Nanobody Design Against a Bacterial Anti-Sigma Factor Antagonist

The starting design was a nanobody modelled against a largely helical face of a bacterial anti-sigma factor antagonist. All structures and effects here are computational: each verdict came from a predicted interface rather than an assay.

Target: MRIESENRSKAVLVHVIGRMDAVTAPEFDQVCTKLIADGAKNLVVDLGQMEYISSAGLRSILAAGKAVKSRGGDLLLCNMKGMVKEIFEISGFLSIFPLYPTADEALSHV

Starting design: QVQLQESGGGLVQAGGSLRLSCAASGSTISGALVGWYRQAPGKQREFVAISLLGVEWYAGSVKGRFTISRDNAKNTVYLQMNSLEPEDTAVYYCNVHKAGVQYWGQGTQVTVSA

Predicted complex (target, then binder):
């Protein structure tokens, strides 16, 4: 799994590439914790290059969303496709986190 | 195959409390994503609470009043509902997501009178 982040005016855009499971989810947790500690108020998580997400990965998304919300911000999802989108739909996460077709659209809602 | 049975619904006065239970059978809920949803007459089903691997998330309308919990030894999910309001009146559904499959109970009615 690879994580790339870029600062935008009102949010940090976080690209998650590959598989997010029990082995790799802690890296995502650490990145998000650092971004929030460094002042990120909103996170836009781009899942367009995610191949797979497990229960541990879903937990990490939920924990990041909770951490951001506790500081008055939001976690938004974008670019979700295929099996990953189905997993988020089935798990009920799209009732919790807004999903947008593109990163630019998600960023316009922060 | 997981089967879910909700119980604990009923009629309660505003300000009162109820505890909903959801007994699971056929497979363990340990490590599964579990949750509660509700549907009032004429409205869409809405998210209430979820729990996954020690992380809990609540809808804003119930945060601080409702608590999701589970007892893995009893294979049961709970929703403690305090400070109930007439707006909480709905059918409450237990939900379990395991191995890519979503399981729902049949629902239990909660009615909060003014």
């Amino acid at each position: 799994m690879r994580i790339e982040s870029e600062n935008r005016s009102k949010a940090v855009l976080v690209h998650v590439i590959g598989r997010m499971d029990a082995v790799t989810a802690p890296e995502f947790d650490q990145v998000c914790t650092k971004l929030i500690a460094d002042g990120a108020k909103n996170l836009v998580v781009d899942l367009g290059q995610m191949e797979y997400i497990s229960s541990a990965g879903l937990r990490s998304i939920l924990a990041a969303g909770k951490a951001v919300k506790s500081r008055g911000g939001d976690l938004l999802l974008c670019n979700m496709k295929g099996m990953v989108k189905e997993i988020f739909e089935i798990s009920g996460f799209l009732s919790i986190f807004p999903l947008y077709p593109t990163a630019d659209e998600a960023l316009s809602h922060v | 195959q997981v089967q879910l049975q909700e119980s604990g619904g009923g009629l309660v006065q505003a300000g009162g409390s109820l505890r909903l239970s959801c007994a699971a059978s056929g497979s363990t809920i340990s490590g599964a994503l579990v949750g509660w949803y509700r549907q009032a007459p004429g409205k869409q089903r809405e998210f209430v609470a979820i729990s996954l691997l020690g992380v809990e998330w609540y809808a804003g309308s119930v945060k601080g009043r409702f608590t999701i919990s589970r007892d893995n030894a009893k294979n049961t999910v709970y929703l403690q509902m305090n400070s109930l309001e007439p707006e909480d009146t709905a059918v409450y559904y237990c939900n379990v997501h395991k191995a890519g499959v979503q399981y729902w109970g049949q629902g239990t009615q909660v009615t909060v009178s003014a």

Residues are numbered sequentially along each chain, not by an antibody scheme. The binder's CDR2 lay along the target helix spanning S55 to K69, contacting it through I50, L52, L53, V55 and W57, while the backbones of L53 and E56 hydrogen-bonded to target R59 and K66. Binder F47, I50 and W57 met target I96. Binder L33 in CDR1 touched target S91, and H97 and Q102 in CDR3 rested on target I90. Each design was compared with its parent, the best design up to that point.

1. L53A was predicted to weaken binding severely. In the parent, this CDR2 leucine lay against target S55 and R59, and the variant had no reliable pose. Alanine can still form a backbone hydrogen bond, so the likelier loss was leucine's cover over the aliphatic stem of R59.

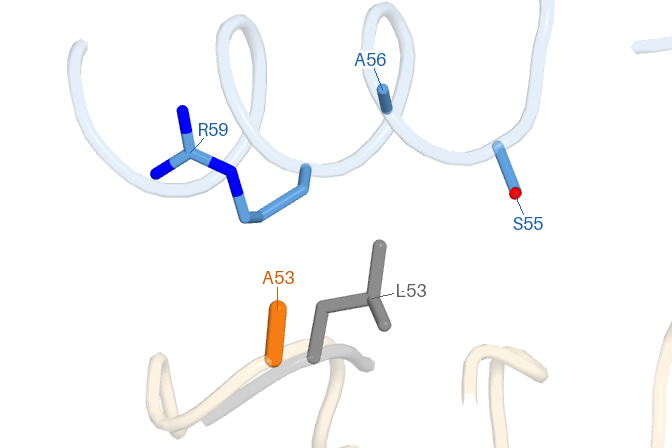
L53A beside target S55, A56 and R59, with the old side chain gray, the new one orange and target residues blue. Here and below, any dashes link polar atoms that lie close in one sampled model; only those that persist from model to model count as bonds in the text.

2. With L52M+L53N, predicted binding was greatly reduced. The two leucines had together covered target S55, L58 and R59. A flexible methionine and a polar asparagine may have fitted that surface poorly, but no dependable complex emerged, and the blame could not be divided.

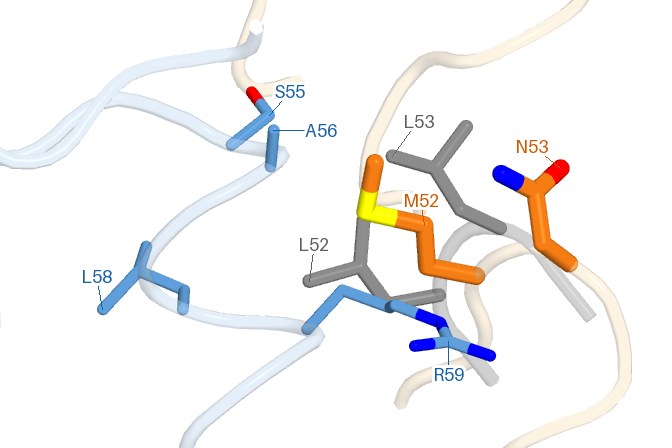
L52M+L53N with target S55, A56, L58 and R59.

3. L52M+E56L was expected to reduce affinity sharply, and the model could not place the binder with confidence. Binder E56 had bonded to target K66 through its backbone, which leucine retains, although a possibly helpful negative charge was removed. The recurrence of L52M raised suspicion without isolating it.

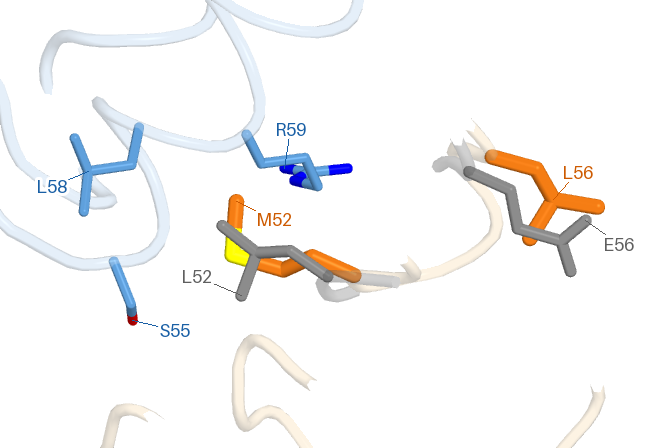
L52M+E56L with target S55, L58 and R59.

4. W57M+Q102I left predicted binding essentially unchanged. Methionine kept tryptophan's contacts with target L62, K69, I96 and F97 but lost G65 and K66. Isoleucine still touched target I90, without glutamine's hydrogen bond to its backbone. Neither the indole nor that bond appeared indispensable, though the changes might have offset each other. The parent was retained.

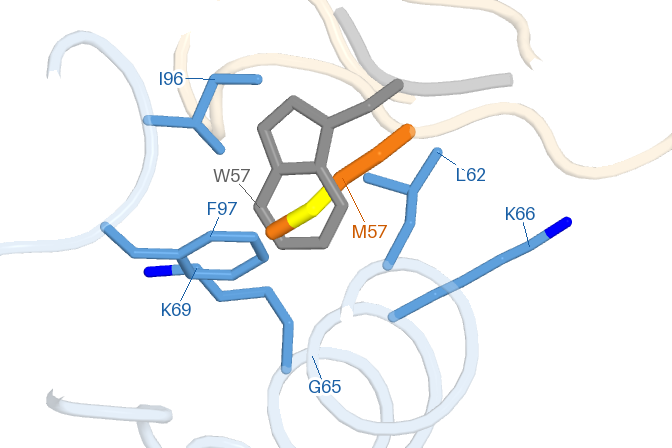
W57M with target L62, G65, K66, K69, I96 and F97.

5. For L53I+H97Q, predicted binding fell steeply, with no trustworthy pose. Isoleucine branches closer to the backbone than leucine, which might have spoiled the fit on target S55 and R59. Glutamine also replaced the ring that had rested on target I90 and S91, so either change could have been responsible.

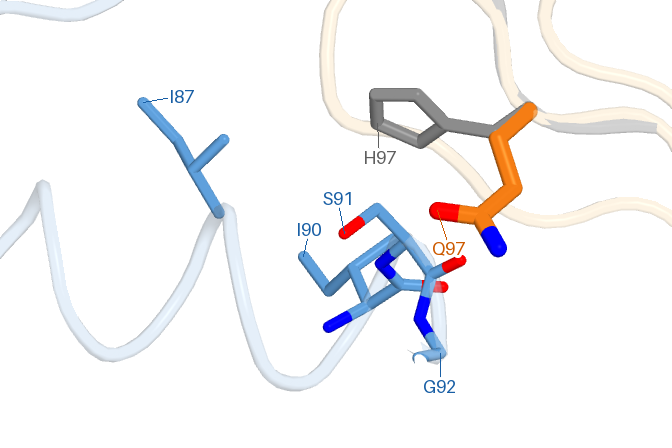
H97Q, overlaid on the parent's pose, with target I87, I90, S91 and G92.

6. G31L+L53I was predicted to weaken binding greatly. Binder G31 in CDR1 had only grazed target S55, beside the patch covered by L53. Both changes altered the shape presented there, and without a settled pose their effects could not be separated.

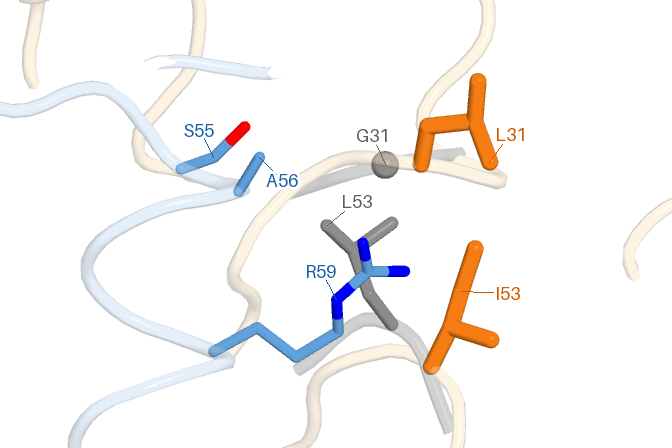
G31L+L53I with target S55, A56 and R59.

7. G31L alone was expected to reduce affinity drastically, again leaving the placement uncertain. This change could therefore have accounted for design 6. Since glycine made so little contact, its value may have lain in its small size or in the loop conformations it permits.

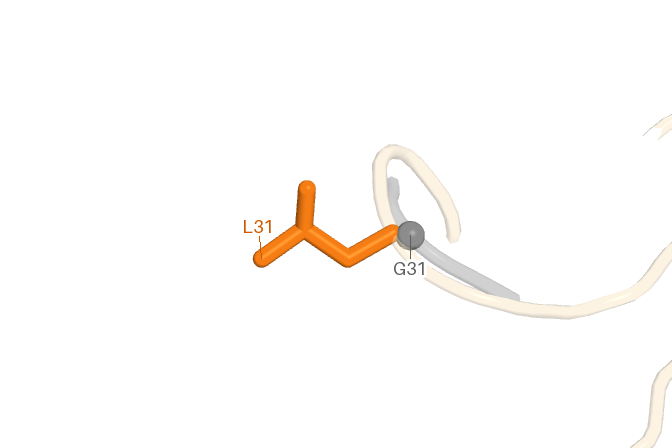
G31L, with no target residue close enough to draw.

8. Predicted binding was much reduced by V55L. The binder's valine had nestled against target R59, L62 and A63, whereas leucine yielded no convincing complex. Both are hydrophobic, suggesting that this spot on the helix needed valine's compact shape.

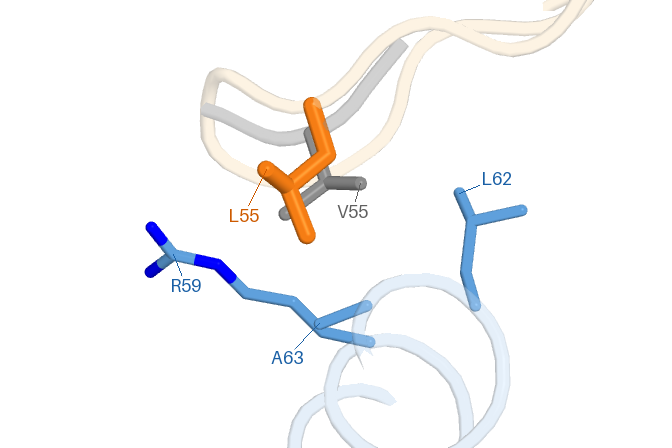
V55L with target R59, L62 and A63.

9. Y58A was predicted to strengthen binding. Neither tyrosine nor alanine at this CDR2 position held a persistent contact with the target, so the contacts did not explain the gain. An indirect effect on the neighboring binder residue W57 was one possibility. This design became the parent.

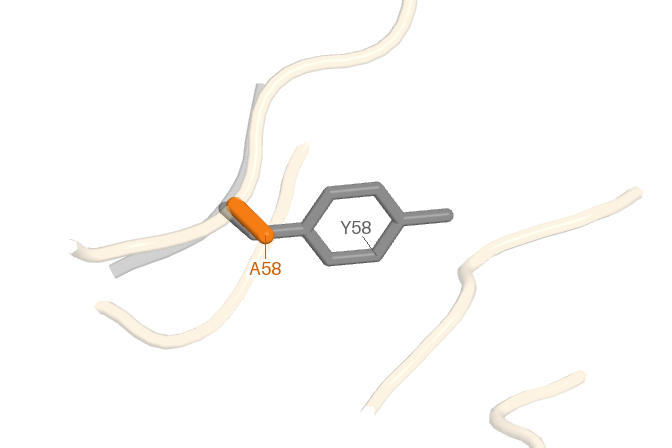
Y58A, with no target residue close enough to draw.

10. H97W was expected to reduce affinity. Tryptophan kept histidine's contacts with target I90 and S91 and also reached target L58 and I87. Touching more residues did not help, perhaps because the bulky indole disturbed the surrounding fit.

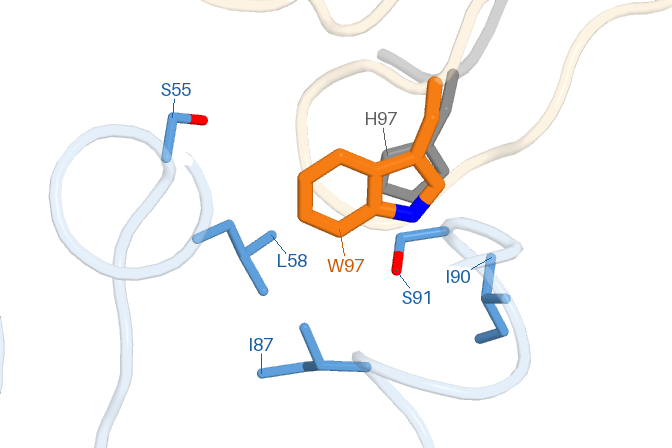
H97W with target S55, L58, I87, I90 and S91.

11. With W57Y, predicted binding improved. Tyrosine preserved the contacts with target L62, G65, K66, I96 and F97, giving up only K69. Its smaller ring may have sat more comfortably between the hydrophobic patch and the lysine stem. The new parent carried W57Y+Y58A.

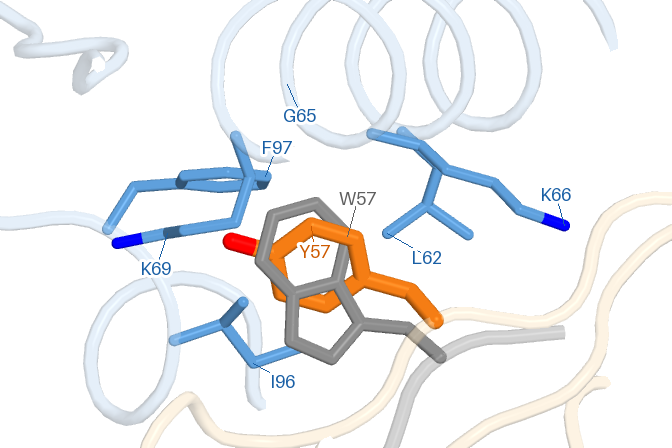
W57Y with target L62, G65, K66, K69, I96 and F97.

12. Q102D was predicted to weaken binding severely, and no reliable pose remained. Glutamine had hydrogen-bonded to the backbone of target I90, but design 4 had tolerated losing that bond. The likelier problem was a short, negatively charged side chain facing backbone carbonyls near target E89.

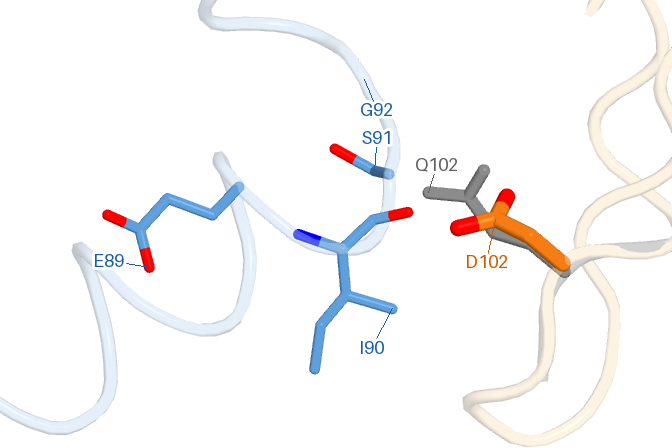
Q102D, overlaid on the parent's pose, with target E89, I90, S91 and G92.

13. Predicted binding was reduced by L52V+E56D. Valine kept contact with target R59 but no longer reached L58, while aspartate preserved the backbone bond to target K66. Elsewhere, binder I50 gained target F93, L53 gained A56, and Y57 lost G65. Losing the L58 contact was a plausible cause, though the pair did not isolate it.

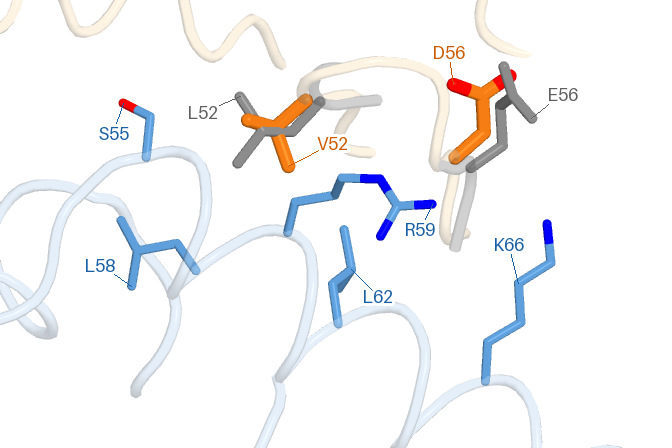
L52V+E56D with target S55, L58, R59, L62 and K66.

14. L52M on its own was expected to reduce affinity greatly. Methionine added target S55 and F93 to the L58 and R59 contacts that leucine made in this parent. CDR3 contacts shifted too: binder H97 traded its packing against target I90 for hydrogen bonds to the I90 and S91 backbones, and binder Q102 lost its bond to I90. The longer side chain may have unsettled the interface, which could also help explain designs 2 and 3.

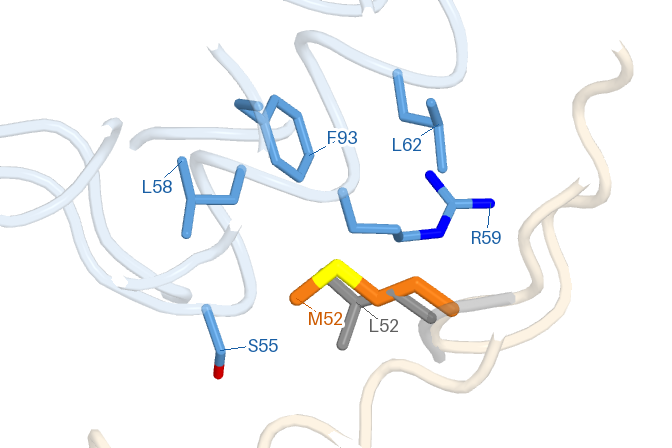
L52M with target S55, L58, R59, L62 and F93.

15. L33T brought a large drop in predicted binding. In the parent, this CDR1 leucine leaned on target F93. The variant could not be placed reliably, and threonine was probably too short and polar to cover that aromatic ring.

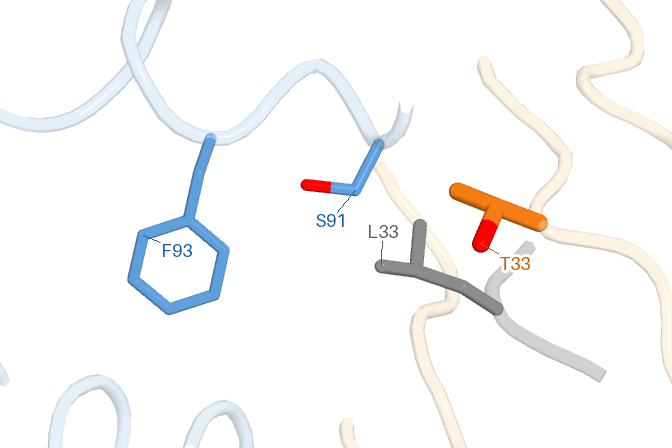
L33T with target S91 and F93.

16. L52R+V55P was predicted to weaken binding drastically, leaving no credible pose. Arginine put a positive charge where leucine had met target L58 and R59. Proline restricted the backbone where valine had met target R59, L62 and A63. Either could have disrupted the fit of CDR2.

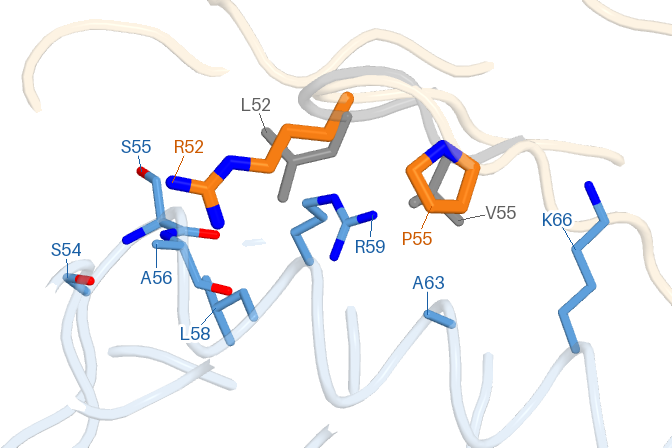
L52R+V55P, overlaid on the parent's pose, with target S54, S55, A56, L58, R59, A63 and K66.

17. For L52E+Q102R, predicted binding was far lower and the pose was unresolved. Glutamate might seem a natural partner for target R59, but it also brought charge against hydrophobic target L58. Arginine simultaneously replaced the glutamine bonded to target I90, so neither change could be judged alone.

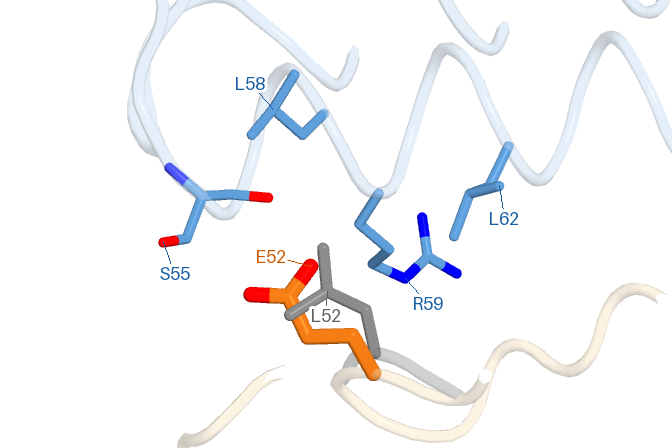
L52E, overlaid on the parent's pose, with target S55, L58, R59 and L62.

18. H97L+V101K was expected to enhance affinity. Leucine touched target I90 and S91, as histidine had, and may have offered I90 a better nonpolar partner without tryptophan's bulk. Binder position 101 made no lasting target contact as either valine or lysine. Neither change could be credited separately, and both were kept.

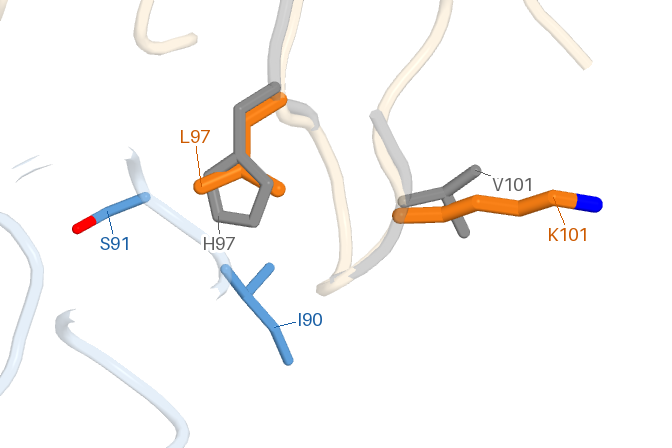
H97L+V101K with target I90 and S91.

Design 18, carrying W57Y+Y58A+H97L+V101K, was the best overall. It had a confidently modelled interface and much stronger predicted binding than the starting design.

Final design: QVQLQESGGGLVQAGGSLRLSCAASGSTISGALVGWYRQAPGKQREFVAISLLGVEYAAGSVKGRFTISRDNAKNTVYLQMNSLEPEDTAVYYCNVLKAGKQYWGQGTQVTVSA

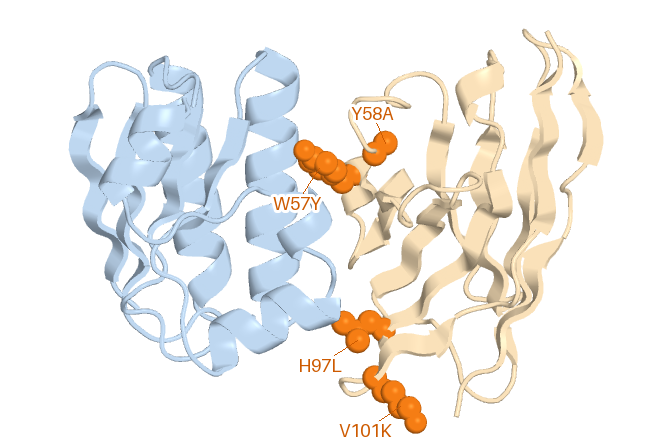
The final complex, with the target pale blue, the binder pale orange and side chains that differ from the start as orange spheres.

For this target, the predictions favored closely fitted hydrophobic side chains in CDR2: L52 and L53 over target S55, L58 and R59, and compact V55 against target R59, L62 and A63. Tyrosine was preferred to tryptophan at binder position 57, facing target L62, K66, I96 and F97. Binder F47 and I50, and the backbone bonds to target R59 and K66, persisted in the final model, although their importance was not tested directly.

Elsewhere on the binder, the predictions favored glycine at 31, leucine at 33 against target F93, and alanine over tyrosine at 58. Near target I90, they favored leucine at 97, accompanied by K101, and an uncharged residue such as glutamine at 102. They argued against trimming L33 or L53, enlarging G31 or V55, and placing methionine at 52, tryptophan at 97 or aspartate at 102. Reaching additional target residues was no guarantee of better predicted binding.